Mutating a minibinder against an HPt domain from Psychrosphaera

The site on this HPt domain-containing protein from Psychrosphaera poses a problem of mixed chemistry. Methionines and other nonpolar side chains lie next to serines and acidic residues, so a binder has to cover a greasy surface without stranding the neighboring polar groups away from water. All structures and binding outcomes here are computed predictions, not measurements.

Target sequence: MKNTFCVDDLIMNFEGLPEVMLIDALESYCSEAQVYITELRSADLETSVRHAHSVKTMSKMVGARFMATICEEFEKTEGSGKVKKEHILAHWPEVKIEIETYVASLKY

Starting binder, 75 residues: MRVSPEFIREVLRELIENGVPKAVFSSDDEDEAYERFVDAAKELLKDTDFEIDPDDREAQYRFAFSILKRYVRSQ

Structure prediction before any mutation:
């Protein structure tokens, strides 16, 4: 399986912050990244590159390593490389489900 | 590029330790709250060597703001 979500990265990145903030961060990631992903479907290239940058930043912070990697490659090549916008769109449901499952495990 | 967990963590930590979140969210206008957040973050970081890629700055502030907003509303 891909390294879609690394809990150890999340914990390390939020070291020193209130523990409840892990849930806040993950829920923010899911809601905020979803907006960029939804817009990405119809965005022009310039906007798509900016959106990929934003999703990359959030993904690194929460430990979503593979999403961060493909967003970075799309941004760097501006879509002219092996990673296309459709790869980002296809991966999003997978990482979102993994994160939502983890959040549920912390709440219940 | 300085897409850094340390930036988001540092901004959030400093704001919480200095009791800033309540003033930031004193208005229901989310655009005003965001601008207050950015202003508060800049003030807290003004004397530091912390630099970020200007192209990444908006993404970092937006995500940090989103996290802080959820945190405040859950307290």
């Amino acid at each position: 399986m891909k390294n879609t979500f690394c809990v150890d990265d999340l914990i390390m990145n939020f070291e020193g912050l209130p523990e409840v903030m892990l849930i806040d961060a993950l829920e923010s990631y899911c809601s905020e990244a979803q907006v960029y992903i939804t817009e990405l479907r119809s965005a022009d290239l310039e906007t798509s590159v900016r959106h990929a940058h934003s999703v990359k930043t959030m993904s690194k912070m929460v430990g979503a390593r593979f999403m961060a990697t493909i967003c970075e490659e799309f941004e760097k090549t501006e879509g002219s490389g092996k990673v296309k916008k459709e790869h980002i769109l296809a991966h999003w449901p997978e990482v979102k489900i993994e994160i939502e499952t983890y959040v549920a495990s912390l709440k219940y | 590029m300085r897409v850094s967990p340390e930036f988001i963590r540092e901004v959030l930590r400093e704001l919480i330790e200095n009791g800033v979140p309540k003033a930031v969210f004193s208005s229901d206008d989310e655009d005003e709250a965001y601008e207050r957040f950015v202003d508060a973050a800049k003030e807290l970081l003004k004397d530091t060597d912390f630099e970020i890629d200007p192209d990444d700055r908006e993404a970092q502030y937006r995500f940090a703001f989103s996290i802080l907003k959820r945190y405040v509303r859950s307290q």

The binder meets the target with helix 1 (P5, I8, R9, L12, I16) and helix 3 (D56, A59, F63, S66, I67, R70, Y71). Each candidate is made from the working design, the best so far, and compared with it. Mutations are always in the binder, and the residues they contact are the target's.

The first candidate combines R9N, D56S and I67F. R9 hydrogen bonds to the target backbone at M12 and N13 and touches L17, D56 bonds to H53 and T57, and I67 sits among F14, M21, D24 and A25. Computed binding goes down sharply, and the starting design stays. N9 keeps only the N13 bond, S56 keeps T57, and F67 meets the same neighbors as the isoleucine. The ring may be too bulky there, but the three effects cannot be separated.

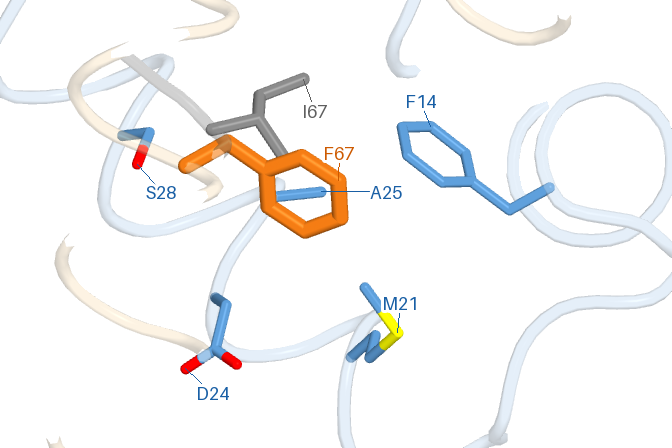
I67F beside target F14, M21, D24 and A25, with the old side chain gray, the new one orange and target residues blue. These views use one predicted model apiece and draw its polar contacts as dashes; a bond that most other predictions lack is treated as absent in the text.

Next come P5K, D55I and F63V. P5 rests on target N13 and M61, loop residue D55 grazes H53, and F63 lies against S28, Y29, M58, M61 and V62. The set is predicted to be severely damaging. No reliable bound arrangement emerges, so there are no new contacts to read. Valine plausibly leaves much of the ring's space empty.

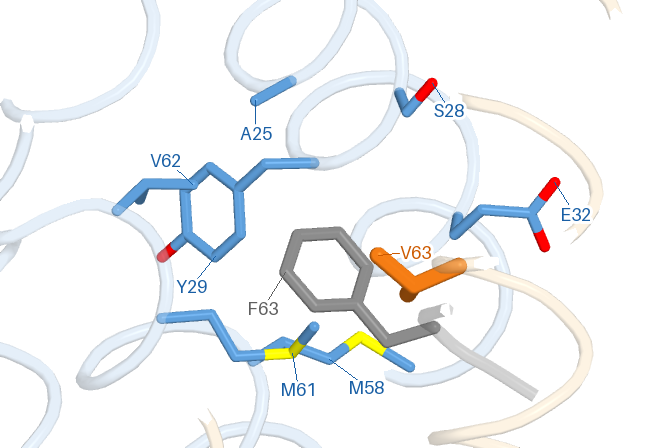
F63V with target S28, Y29, M58, M61 and V62.

S66T alters a helix 3 serine that hydrogen bonds to target S28 and E32. The predicted effect is negative. T66 touches both residues but bonds to neither. Since the hydroxyl is still present, the likely difficulty is the added methyl branch, which can crowd a close approach and suits a helix less well.

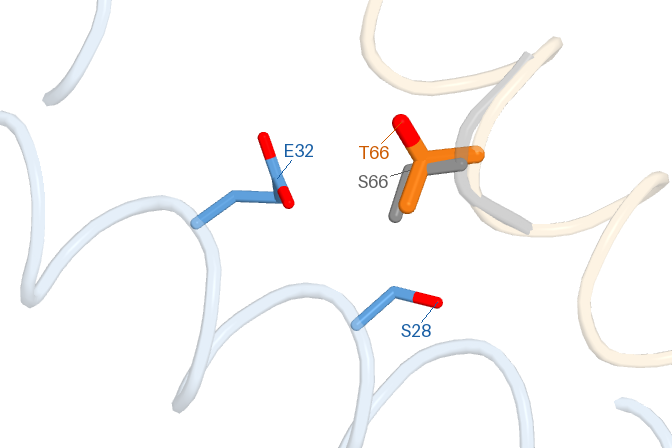
S66T next to target S28 and E32.

R13L, E14A and D55H change the binder's periphery, where R13 brushes target L17, E14 has no lasting contact and D55 grazes H53. The combination is predicted to be advantageous and becomes the working design. L13 now packs against L17, A14 and H55 add no contacts, and binder R9 loses its bond to M12. Extra nonpolar cover over L17 is a reasonable explanation, though no mutation is tested alone.

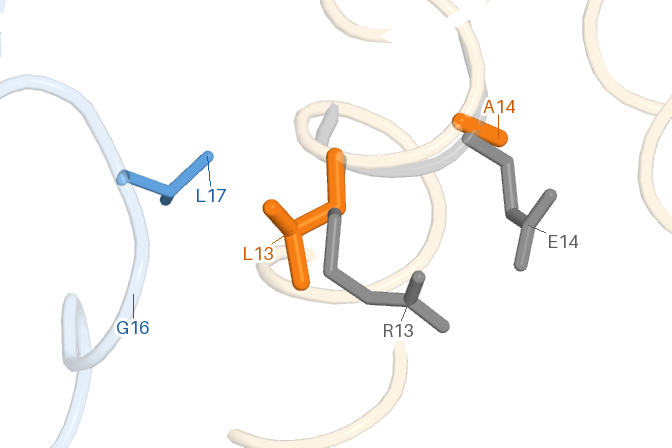
R13L and E14A, shown with target G16 and L17.

Another candidate carries I8V, L12Y and S66Q. I8 touches target M61, L12 lies on L17 and M21, and S66 bonds to S28 and E32. These mutations are expected to hurt badly. The binder cannot be placed with confidence. Larger side chains at 12 and 66 may hold the helices off the target, although this is only an inference from size.

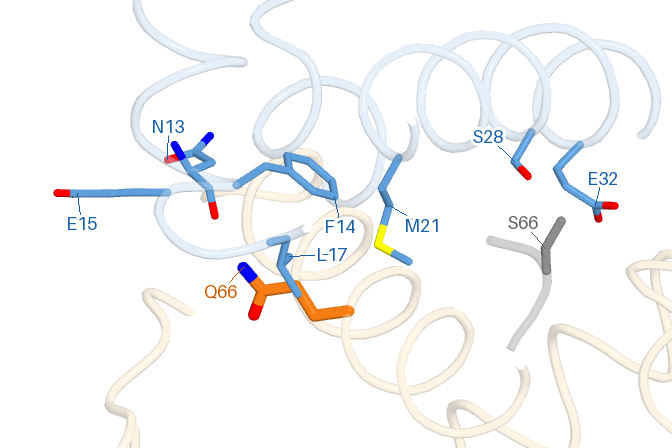
S66Q near target S28 and E32, with the variant laid onto the earlier design's pose.

P5A replaces the helix 1 proline that rests on target N13 and M61. It is predicted to be tolerated, with no gain, so the working design keeps proline. A5 makes no consistent contact, which suggests that the proline's contacts contribute little.

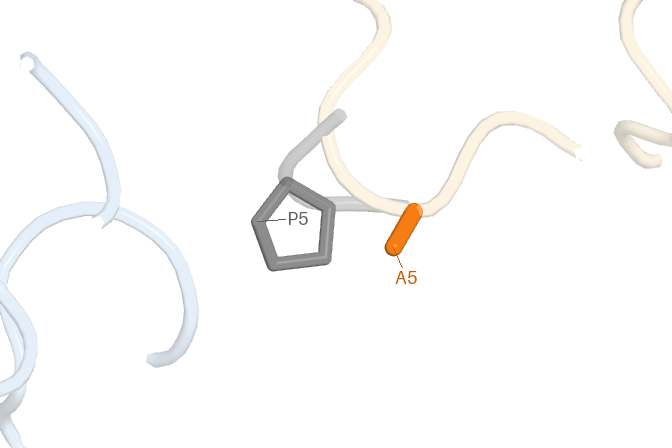
P5A, with the old binder laid onto the new pose and no target residue near enough to draw.

F63Q, S66H and R70D all fall on helix 3. F63 occupies the patch around target M58 and M61, S66 bonds to S28 and E32, and R70 forms a salt bridge with E27 and bonds to S28 and S31. Computed binding falls steeply, and no dependable complex results. Losing the ring, enlarging the serine and placing an acid near target D24 and E27 could each contribute.

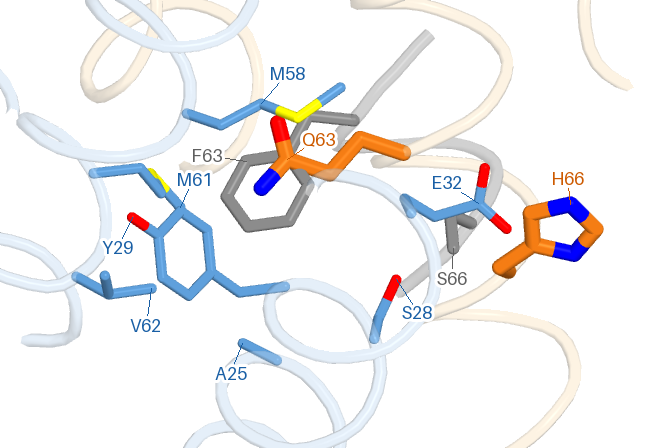
F63Q and S66H among target S28, Y29, E32, M58 and M61.

P5S puts a small polar residue in place of the proline beside target N13 and M61. Computed binding is essentially unchanged, and the mutation is not kept. S5 only skims M61. As with alanine, the interface appears to manage without packing from this position.

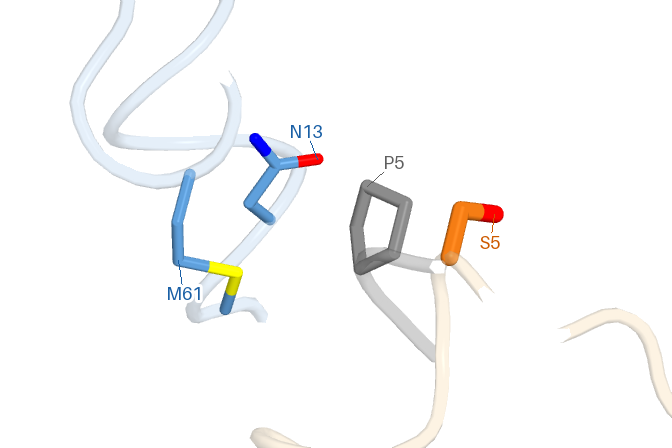
P5S with target N13 and M61.

R9Q, S66V and Y71M are tried together. In the working design R9 lies along target F14 and L17, S66 bonds to S28 and E32, and Y71 covers P18, V20 and M21. The predicted effect is strongly negative. With no trustworthy placement of the binder, the cause stays open. Valine repeats the branching of threonine at 66, while the other mutations give up a long side chain and a broad ring.

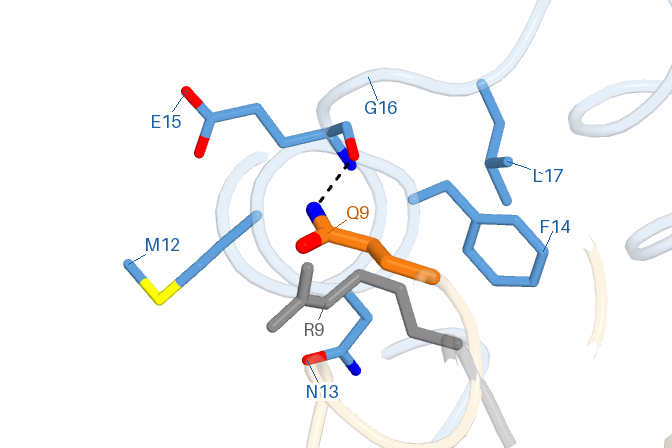
R9Q beside the target stretch from M12 to L17.

The next mutations are I16S, A59K and R70A. I16 touches target P18 and M21, A59 touches T57, and R70 pairs with E27 and bonds to S28 and S31. Together they are predicted to be very damaging. S16 hardly reaches M21 and A70 touches only D24, while K59 gains a hydrogen bond to S54. That bond and new ones from binder Y71 and S74 to target D24 apparently cannot offset the lost packing and polar contacts.

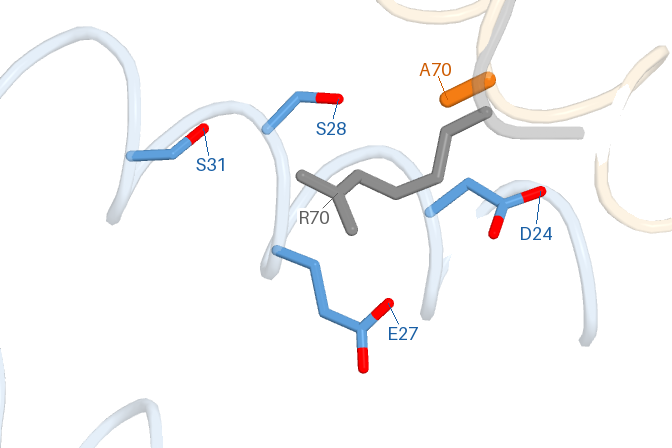
R70A facing target D24, E27, S28 and S31.

I8L, L13D and F63Y change three nonpolar contacts: I8 on target M61, L13 on L17, and F63 in the patch running from Y29 to V62. Computed binding drops a long way. L8 still meets M61, but D13 scarcely touches G16 and L17, and Y63 bonds to the backbone of A25 while losing V62. A charge beside L17 or a hydroxyl in a greasy hollow could each be costly.

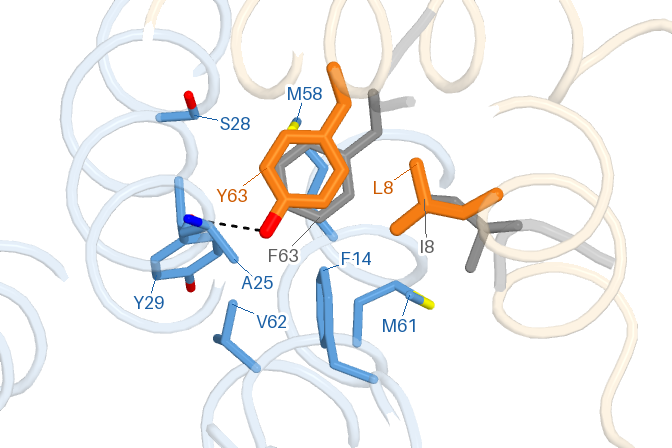
F63Y and I8L with target F14, A25, Y29, M58, M61 and V62.

Y71Q acts alone on the helix 3 tyrosine that covers target P18, V20 and M21. It is expected to hurt greatly. Q71 retains only M21, and binder I16 also loses P18. A flat ring probably shields this nonpolar ledge in a way that a slim, polar amide cannot.

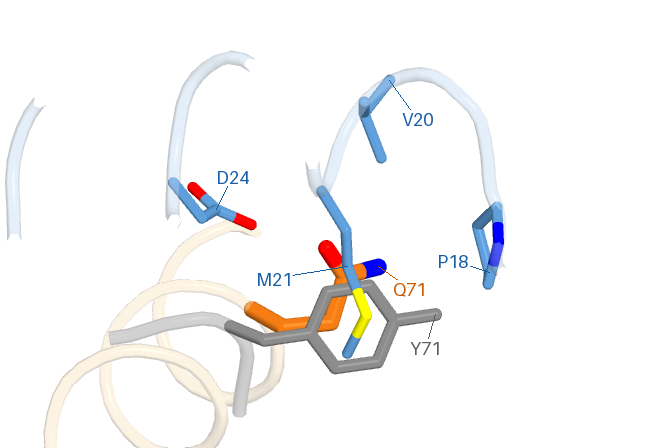
Y71Q against target P18, V20, M21 and D24.

R70K exchanges one positive residue for another where arginine bridges to target E27 and bonds to S28 and S31. The predicted effect is neutral, and arginine stays. K70 lies against D24, E27 and S28 without those bonds, and binder S66 loses its side-chain hydrogen bonds too. A long, positive side chain near the acids may therefore matter more than any particular bond.

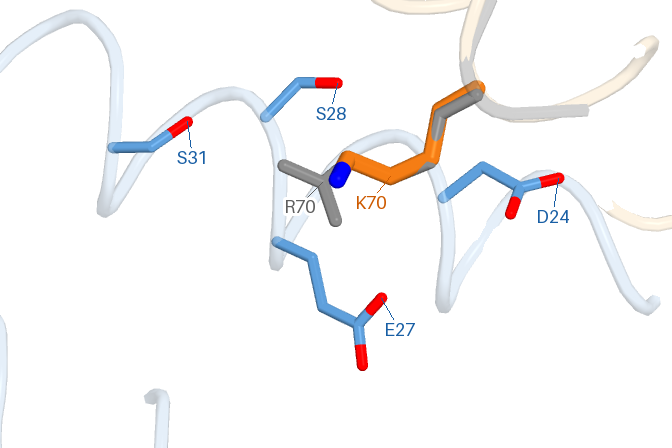
R70K alongside target D24, E27, S28 and S31.

I67K changes the helix 3 isoleucine seated on target F14, M21 and A25. The mutation is predicted to be highly damaging. K67 leaves F14 and M21 for a hydrogen bond with S28 and a salt bridge with E32, and binder F63 loses S28 and Y29. The new polar contacts seem a poor trade for nonpolar packing at the center of the site.

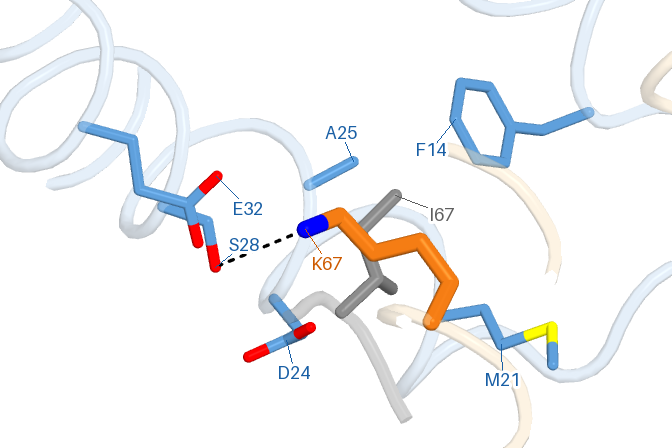
I67K among target F14, M21, A25, S28 and E32.

P5I, R9I and A59T replace residues that touch target N13 and M61, F14 and L17, and T57, respectively. Computed binding goes down. I5 has no stable contact, I9 packs against N13, F14 and L17, and T59 adds a hydrogen bond to S54. These contacts do not explain the decline. All three new residues branch at the beta carbon, which may be unfavorable in their helices.

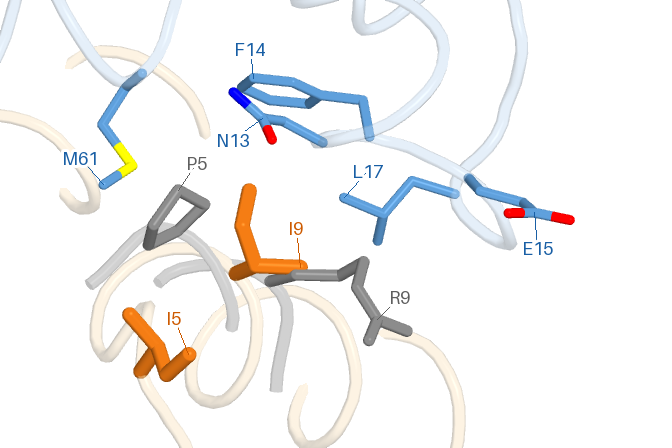
R9I and P5I with target N13, F14, L17 and M61.

In the following candidate, P5L, R9N and Y71K alter the proline on target N13 and M61, the arginine on F14 and L17, and the tyrosine on P18, V20 and M21. The predicted effect is negative and large, and no convincing bound structure appears. Given the result for Y71Q, losing the ring is a likely contributor, though the helix 1 mutations may add to it.

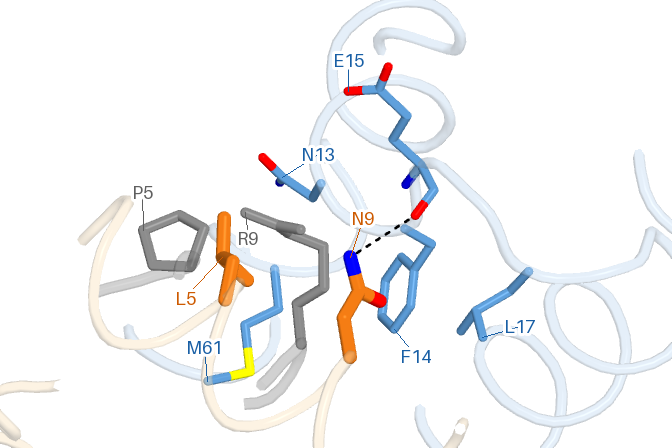
R9N and P5L near target N13, F14, L17 and M61.

L12V shortens the helix 1 leucine lying on target L17 and M21. Computed binding goes down markedly. V12 still touches both, with scattered losses elsewhere, including binder I16 on target M21. The contacts alone hardly account for so large an effect. The shorter, beta-branched side chain may fill the space less well or change how helix 1 sits.

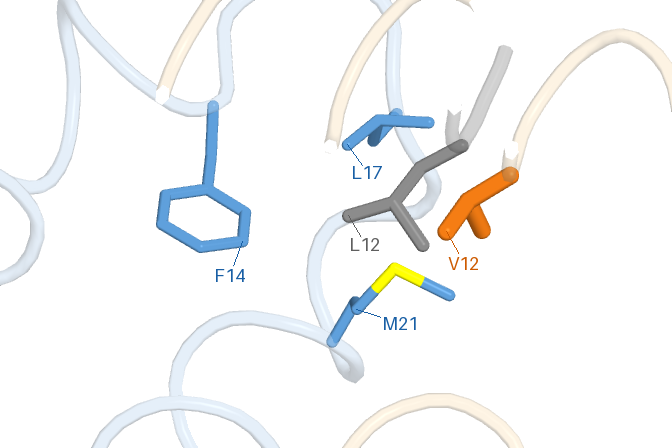
L12V beside target F14, L17 and M21.

D56S now comes by itself, at the helix 3 aspartate that touches target H53 and hydrogen bonds to T57. It is expected to help, and it joins the working design. S56 has no persistent target contact, and the only gain is binder P5 on target K60, so the contacts offer little explanation. Perhaps holding a carboxylate against the target costs more in lost hydration than its bond returns. The first candidate's predicted loss now points toward R9N or I67F, although the background differs.

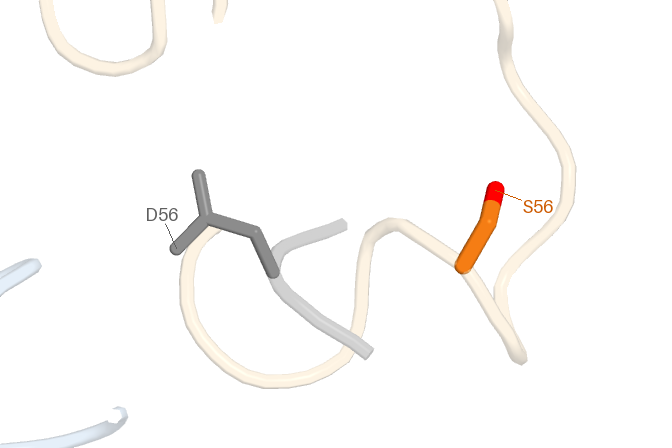
D56S, with the old binder laid onto the new pose and no target residue close enough to show.

L13K, I16L and R73K are applied to this design, in which L13 touches target G16 and L17, I16 touches P18 and M21, and R73 has no regular partner. The set is predicted to be tolerated but brings no improvement, and it is not carried forward. K13 still meets L17, presumably through its hydrocarbon stem, and L16 keeps P18, while both L16 and binder L12 lose M21. This edge seems to accept some variation among long side chains.

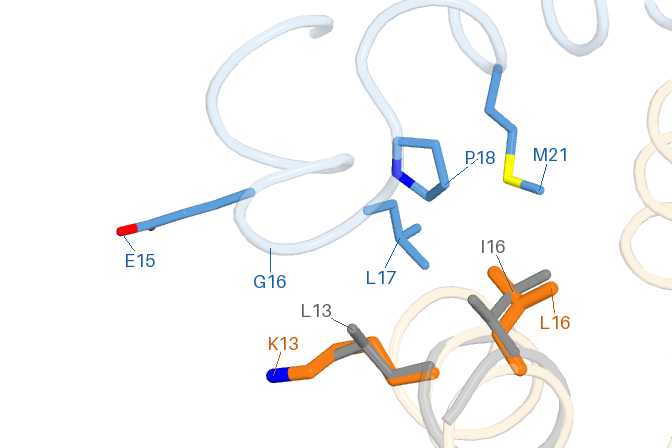
L13K and I16L with target G16, L17, P18 and M21.

The best design overall carries R13L, E14A, D55H and D56S. It is predicted to bind far better than the start, with a confidently modelled interface.

Final sequence: MRVSPEFIREVLLALIENGVPKAVFSSDDEDEAYERFVDAAKELLKDTDFEIDPHSREAQYRFAFSILKRYVRSQ

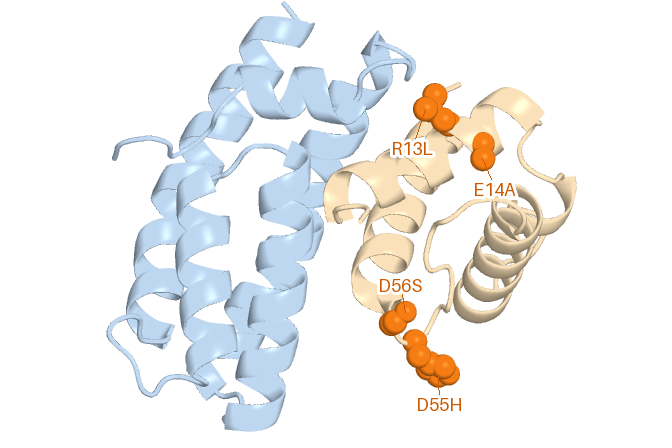
The whole final complex, with the target pale blue, the binder pale orange and side chains that differ from the start as orange spheres.

The predictions favor a binder that covers the target's nonpolar surface with well-fitted side chains. On helix 3 that means isoleucine at 67 over target F14, M21 and A25, tyrosine at 71 over P18, V20 and M21, and phenylalanine at 63 against Y29, M58, M61 and V62. On helix 1 it means leucine at 12 over L17 and M21, flanked by binder I8, R9 and long side chains at 13 and 16. Single mutations support the choices at 12, 67 and 71, whereas the case for the others rests on contacts and combined mutations.

Around this core, the predictions favor serine at 66 beside target S28 and E32, arginine or lysine at 70 near D24 and E27, and serine over aspartate at 56. Position 5 accepts proline, alanine or serine. They argue against a charge at 67, a flexible polar residue at 71, beta branching at 12 or 66, and giving up nonpolar packing to gain a hydrogen bond or salt bridge.